Interviewer: A phenylalanine on a strand, with loops nearby, marks this site on a Rieske 2Fe-2S domain-containing protein from a Nitrospinaceae bacterium.

The target is: MPPPPEQKVEKLSIPVNQIPLGSSLVVDLQGSPVIVIHIEEGFAAFSAVCTHLGCIVKWARDEKFFKCPCHAGFFDAKGNVISGPPPEPLHAIPIEVRDETIVFV

The starting minibinder, 91 residues long, is: RRERVRQALLYAFLRAAGGIAAFAEKNGHPDFFRIFEREMDAAGSSPEDGLAALERMREAVSDEGLRRNIQENIEEYKRAVERIEREAAAQ

Folding the sequences together gives this model.
Amino acid sequence: MPPPPEQKVEKLSIPVNQIPLGSSLVVDLQGSPVIVIHIEEGFAAFSAVCTHLGCIVKWARDEKFFKCPCHAGFFDAKGNVISGPPPEPLHAIPIEVRDETIVFV
Amino acid sequence: RRERVRQALLYAFLRAAGGIAAFAEKNGHPDFFRIFEREMDAAGSSPEDGLAALERMREAVSDEGLRRNIQENIEEYKRAVERIEREAAAQ
Repeated sequence: MPPPPEQKVEKLSIPVNQIPLGSSLVVDLQGSPVIVIHIEEGFAAFSAVCTHLGCIVKWARDEKFFKCPCHAGFFDAKGNVISGPPPEPLHAIPIEVRDETIVFV
Repeated sequence: RRERVRQALLYAFLRAAGGIAAFAEKNGHPDFFRIFEREMDAAGSSPEDGLAALERMREAVSDEGLRRNIQENIEEYKRAVERIEREAAAQ
């Protein structure tokens, strides 16, 4: 899958087949890192910036949680803090699935 | 049903592990995070494996306050596992 042209894709869209069930993808949304996950309920997106000190979270595909690699923050699939130093949830980013494509709304 | 129980057991473990990490961060125990990462990387997925990982964290730490906090989180983890397994058996 070639990357989209840099300056012409102000409306970022992601084909659903780029994110298999259980997987995630980190994309740049207007300069901000966003992580999109594919769970049994569908797709969800969040700012990938950990709310503790700004490290980029990772998705644990088999275990279905976000982990901040810097200070052991854990977030559930809804972005809520499970535990650890992070003081607040990951910021949810609105998305929709249209024509087998994830779009940011 | 089995997936929901596995997820609940995992989250009980993450609540305990993260609680210890939050305490260590707040109380200035930066050396703990090396121990924490080691034990998290080595932990298996069963409740018994999770308990063993938490116990190894406790044994690797000499600070009395941090050891007490780890012990408190271990006790809460055990209670949560018992509750989850009891509720699953009732279904």

How do they meet?

Designer: All structures and outcomes here are computed, not measured. The binder's helix 1 lies along target Phe65, Phe74 and the loop from Ile82 to Pro85, while helix 2 meets target His71, Ala72 and Phe74. Each trial swaps binder residues in the template, the best design so far.

Interviewer: What do L14R, R15K and E37L do?

Designer: They come out far behind in the prediction, with no reliable placement. Binder Leu14 nestles against target Phe65, Phe74 and Ile82, whereas the other two positions hardly engage. Putting a charge in that greasy patch is the likely problem.

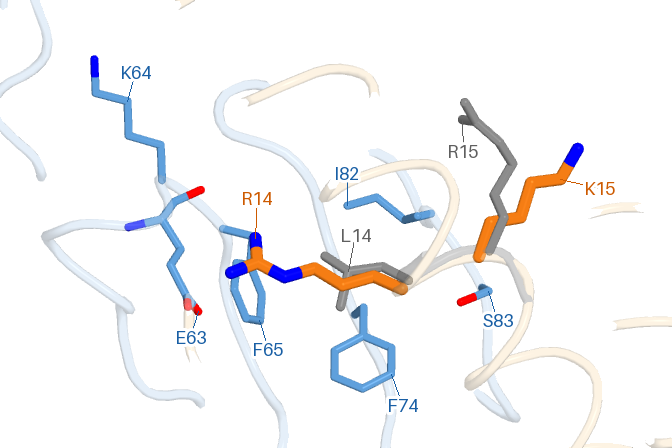
L14R and R15K, laid onto the earlier pose near target Phe65, Phe74, Ile82 and Ser83, with old side chains gray, new ones orange and target residues blue. In every panel, a dashed line is a polar contact in that particular model; a bond that most other predictions lack is treated as absent in the text.

Interviewer: And E3K, A22G and E25S?

Designer: The modelled interaction gets weaker, and the pose is uncertain. In the template, Glu3 pairs with target Lys64, Ala22 rests on target Gly84 and Pro85, and Glu25 hydrogen-bonds to target His52. Losing any of these could matter.

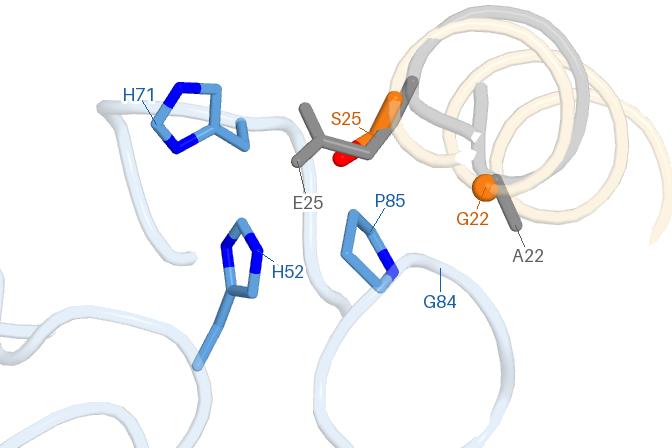
E25S and A22G beside target His52, Gly84 and Pro85.

Interviewer: What about L10A, E37D and G50R?

Designer: This trial outperforms the template in silico and replaces it. From helix 3, Arg50 adds a salt bridge to target Glu63. The smaller Ala10 keeps touching that glutamate but leaves target Phe65, which binder Tyr11 now meets. Binder Asp37 has no steady partner in this model. The bridge may help, though no swap is isolated.

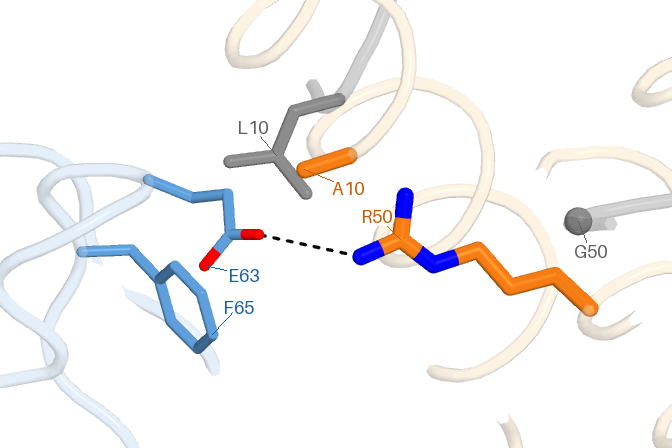
L10A and G50R with target Glu63 and Phe65.

Interviewer: How does L14A fare?

Designer: It is predicted to weaken binding greatly, leaving no trustworthy pose. A methyl group probably cannot fill the space leucine occupies among target Phe65, Phe74 and Ile82.

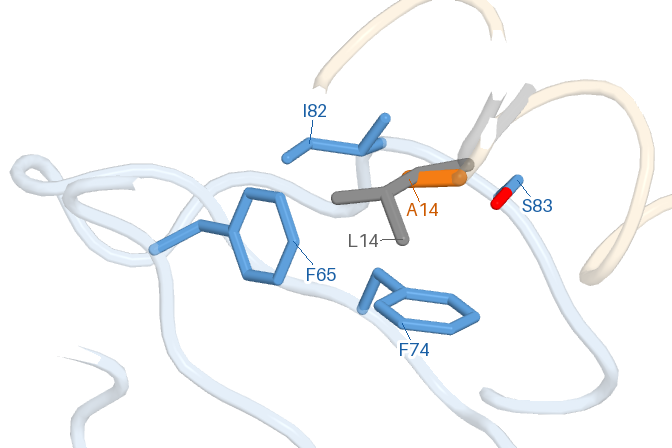
L14A facing target Phe65, Phe74 and Ile82.

Interviewer: Take G18A, E25Y and F33Y together.

Designer: They underperform badly in silico, and the binder cannot be placed with confidence. Its Gly18 makes a backbone hydrogen bond with target Gly84, an approach perhaps too close for any side chain. But the contacts of binder Glu25 with target His52, and of binder Phe33 with target His71, are also at stake.

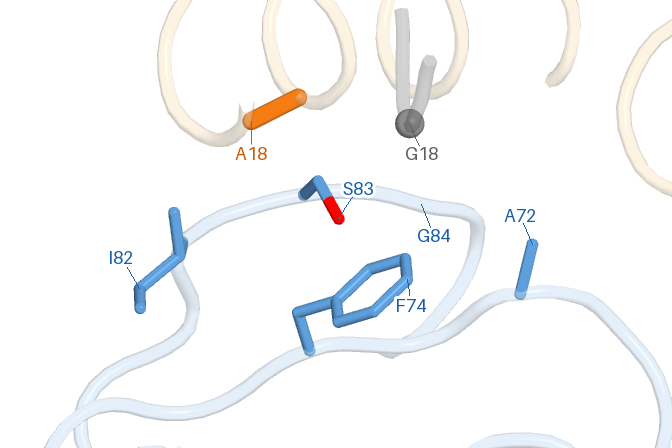
G18A near target Phe74, Ser83 and Gly84.

Interviewer: What does Y11I do?

Designer: The modelled interaction gets much weaker, with no dependable pose. Binder Tyr11 hydrogen-bonds to the backbone of target Lys64 and lies against target Phe65, Asp76 and Ile82. Isoleucine has no hydroxyl and presumably lacks the reach.

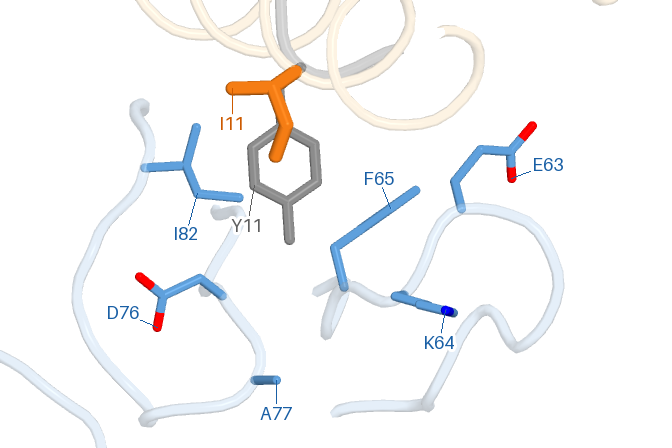
Y11I among target Lys64, Phe65, Asp76 and Ile82.

Interviewer: And R6G, A17K and A22G?

Designer: That trio is predicted to be very harmful, and its placement is unresolved. In the template, Arg6 only grazes the target, Ala17 has no steady contact, and Ala22 touches target Gly84. The glycines may loosen helix 1, or the lysine may crowd the interface.

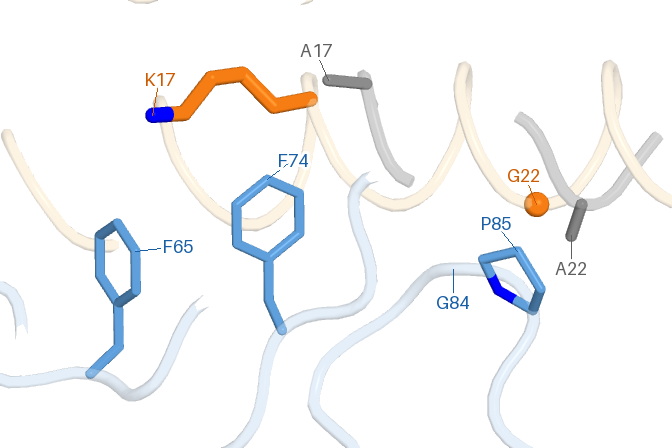
A22G and A17K near target Phe65, Phe74, Gly84 and Pro85.

Interviewer: What happens with F36L, on helix 2?

Designer: It comes out ahead in the prediction and joins the template. Leucine touches target Ala72 just as phenylalanine does, so the contacts don't explain the gain.

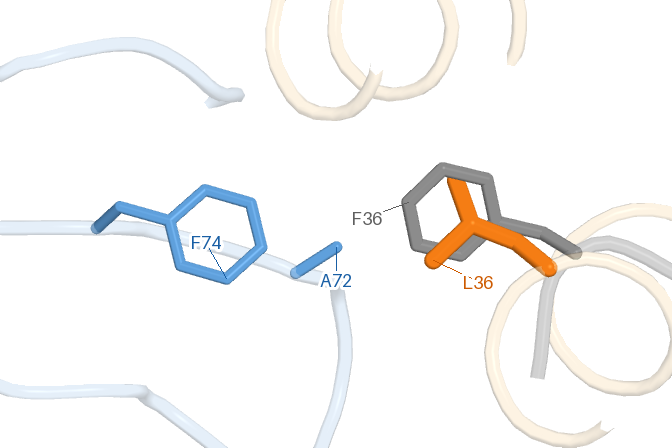
F36L beside target Ala72 and Phe74.

Interviewer: How about Q7E, L14I and M40W?

Designer: They are predicted to weaken binding, despite new contacts. Binder Glu7 trades a hydrogen bond to the target's Glu63 backbone for a salt bridge with its Lys64. Binder Ile14 keeps leucine's partners, and Trp40 extends from target Phe74 to Phe65 and Lys67. Meanwhile binder Ala21 gains target Pro85, but binder Tyr11 loses target Asp76. Branching or bulk might disturb the fit, though the cause is unclear.

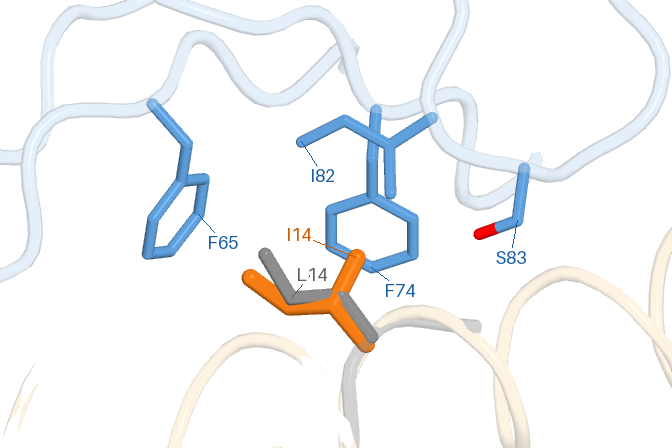
L14I against target Phe65, Phe74 and Ile82.

Interviewer: And G18Q?

Designer: It falls far behind in the prediction, with no credible pose. This lone swap suggests that the binder needs glycine here to bring its backbone up to target Gly84.

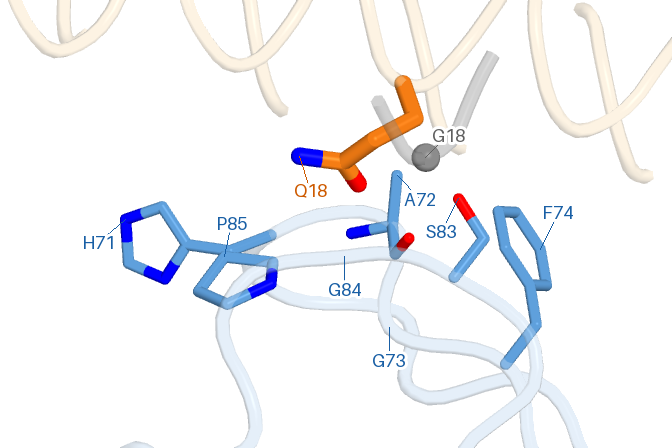
G18Q near target Ala72, Phe74, Ser83 and Gly84.

Interviewer: What of F33Y, M40F and D41E?

Designer: The modelled interaction gets stronger, and all three enter the template. Binder Tyr33 stays on target His71, while Phe40 keeps target Phe74 and adds target Lys67. The longer Glu41 forms a salt bridge with that lysine, which aspartate only brushes. Binder Ala17 also meets target Phe74. The credit belongs to the group.

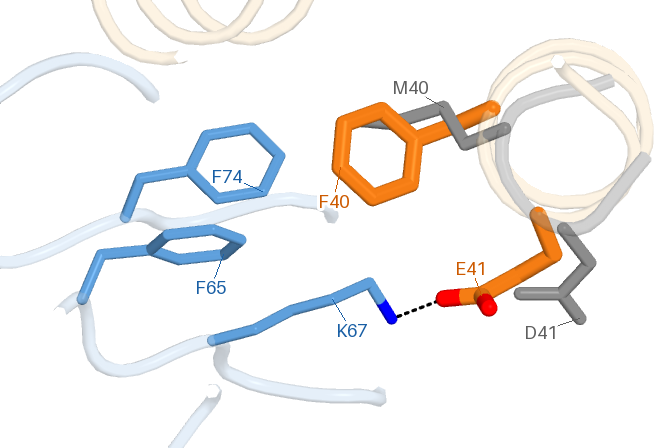
M40F and D41E with target Phe65, Lys67 and Phe74.

Interviewer: What does A22E do?

Designer: It is predicted to be harmless but no better, so the template stands. Glutamate touches target Gly84 as alanine does, although binder Glu3 loses its bridge to target Lys64.

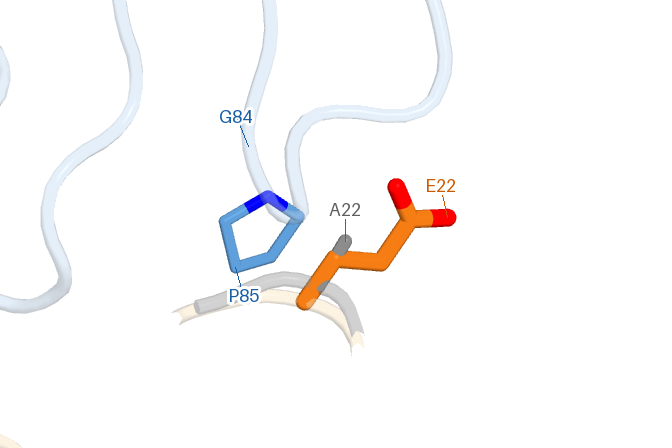
A22E beside target Gly84 and Pro85.

Interviewer: And D37Y?

Designer: It underperforms by a wide margin in silico. In the current template, Asp37 forms a salt bridge with target Lys67. Tyrosine instead leans on target Pro69 and Ala72, and binder Phe40 loses the lysine too. The new packing apparently cannot replace the charge pairing.

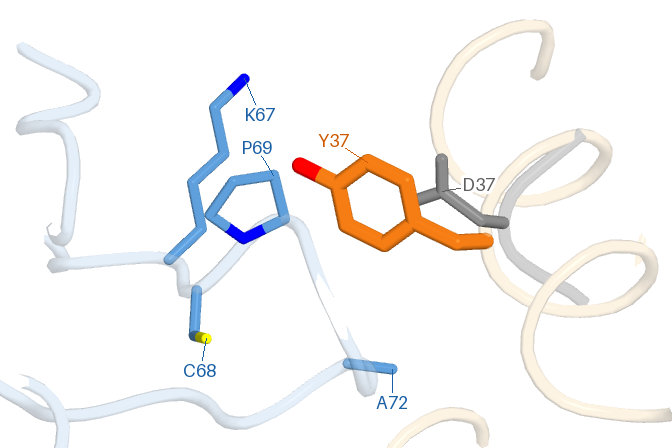
D37Y near target Lys67, Pro69 and Ala72.

Interviewer: How do L14Q, E25P and E41Q fare?

Designer: They are predicted to weaken binding sharply, and no pose is convincing. Each is suspect: binder Gln14 brings polarity to the hydrophobic patch, Pro25 may distort the helix beside target His52, and Gln41 offers no charge to target Lys67.

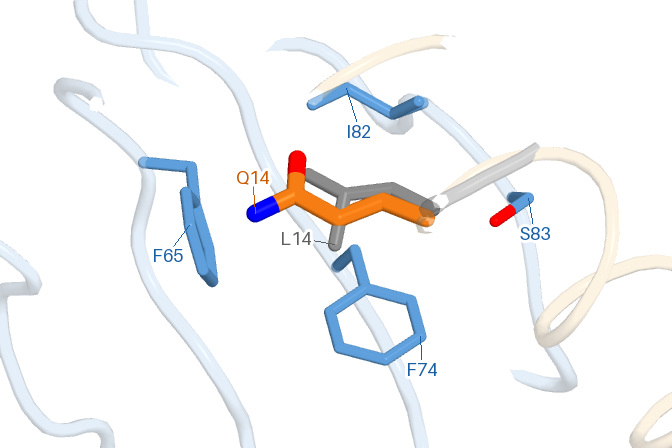
L14Q, laid onto the earlier pose, with target Phe65, Phe74 and Ile82.

Interviewer: What about R15D?

Designer: That swap is predicted to be harmful. Both side chains merely skim target Ile82 and Ser83, so the contacts offer no explanation.

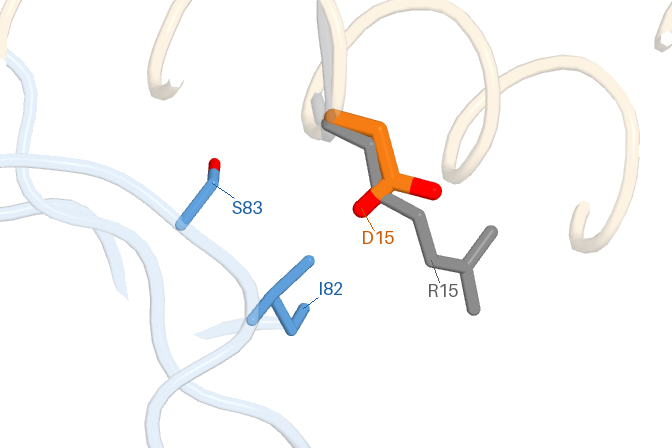
R15D beside target Ile82 and Ser83.

Interviewer: And E41K?

Designer: It comes out behind in the prediction. The bridge to target Lys67 disappears, the new lysine finds no steady partner, and binder Ala17 leaves target Phe74. Repulsion between the lysines may contribute.

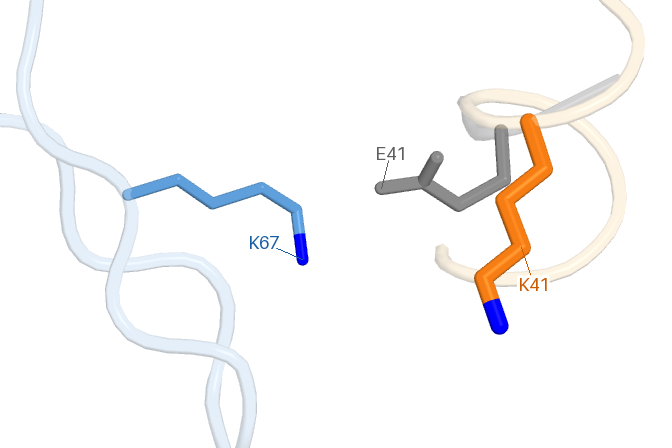
E41K with target Lys67.

Interviewer: Which design is best overall?

Designer: The one carrying L10A, F33Y, F36L, E37D, M40F, D41E and G50R. It far outperforms the start in silico, with a confidently predicted interface.

Its sequence is: RRERVRQALAYAFLRAAGGIAAFAEKNGHPDFYRILDREFEAAGSSPEDRLAALERMREAVSDEGLRRNIQENIEEYKRAVERIEREAAAQ

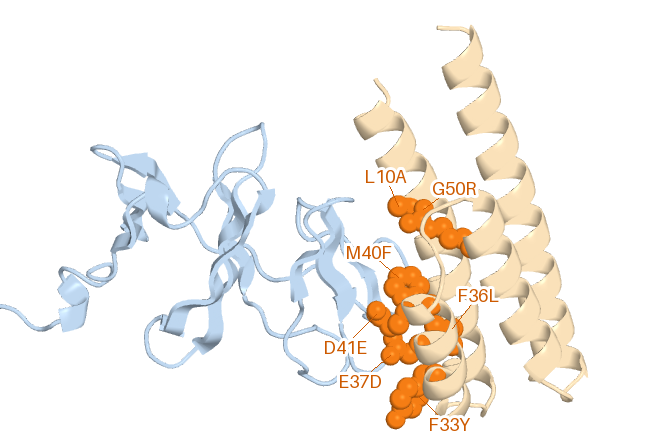
The whole final complex, with the target pale blue, the binder pale orange and side chains that differ from the start as orange spheres.

Interviewer: So what does this target want from a binder?

Designer: On helix 1, the predictions favor leucine at 14 for target Phe65, Phe74 and Ile82, tyrosine at 11 to reach the backbone of target Lys64, and glycine at 18 against target Gly84. On helix 2, they favor acids at 37 and 41 around target Lys67, and leucine over phenylalanine at 36. Phenylalanine at 40 on target Phe74 and arginine at 50 opposite target Glu63 also fit, though their support comes only from grouped swaps. The predictions argue against a small or polar residue at 14, isoleucine at 11, a side chain at 18, aspartate at 15, and giving up either acid near the target's Lys67.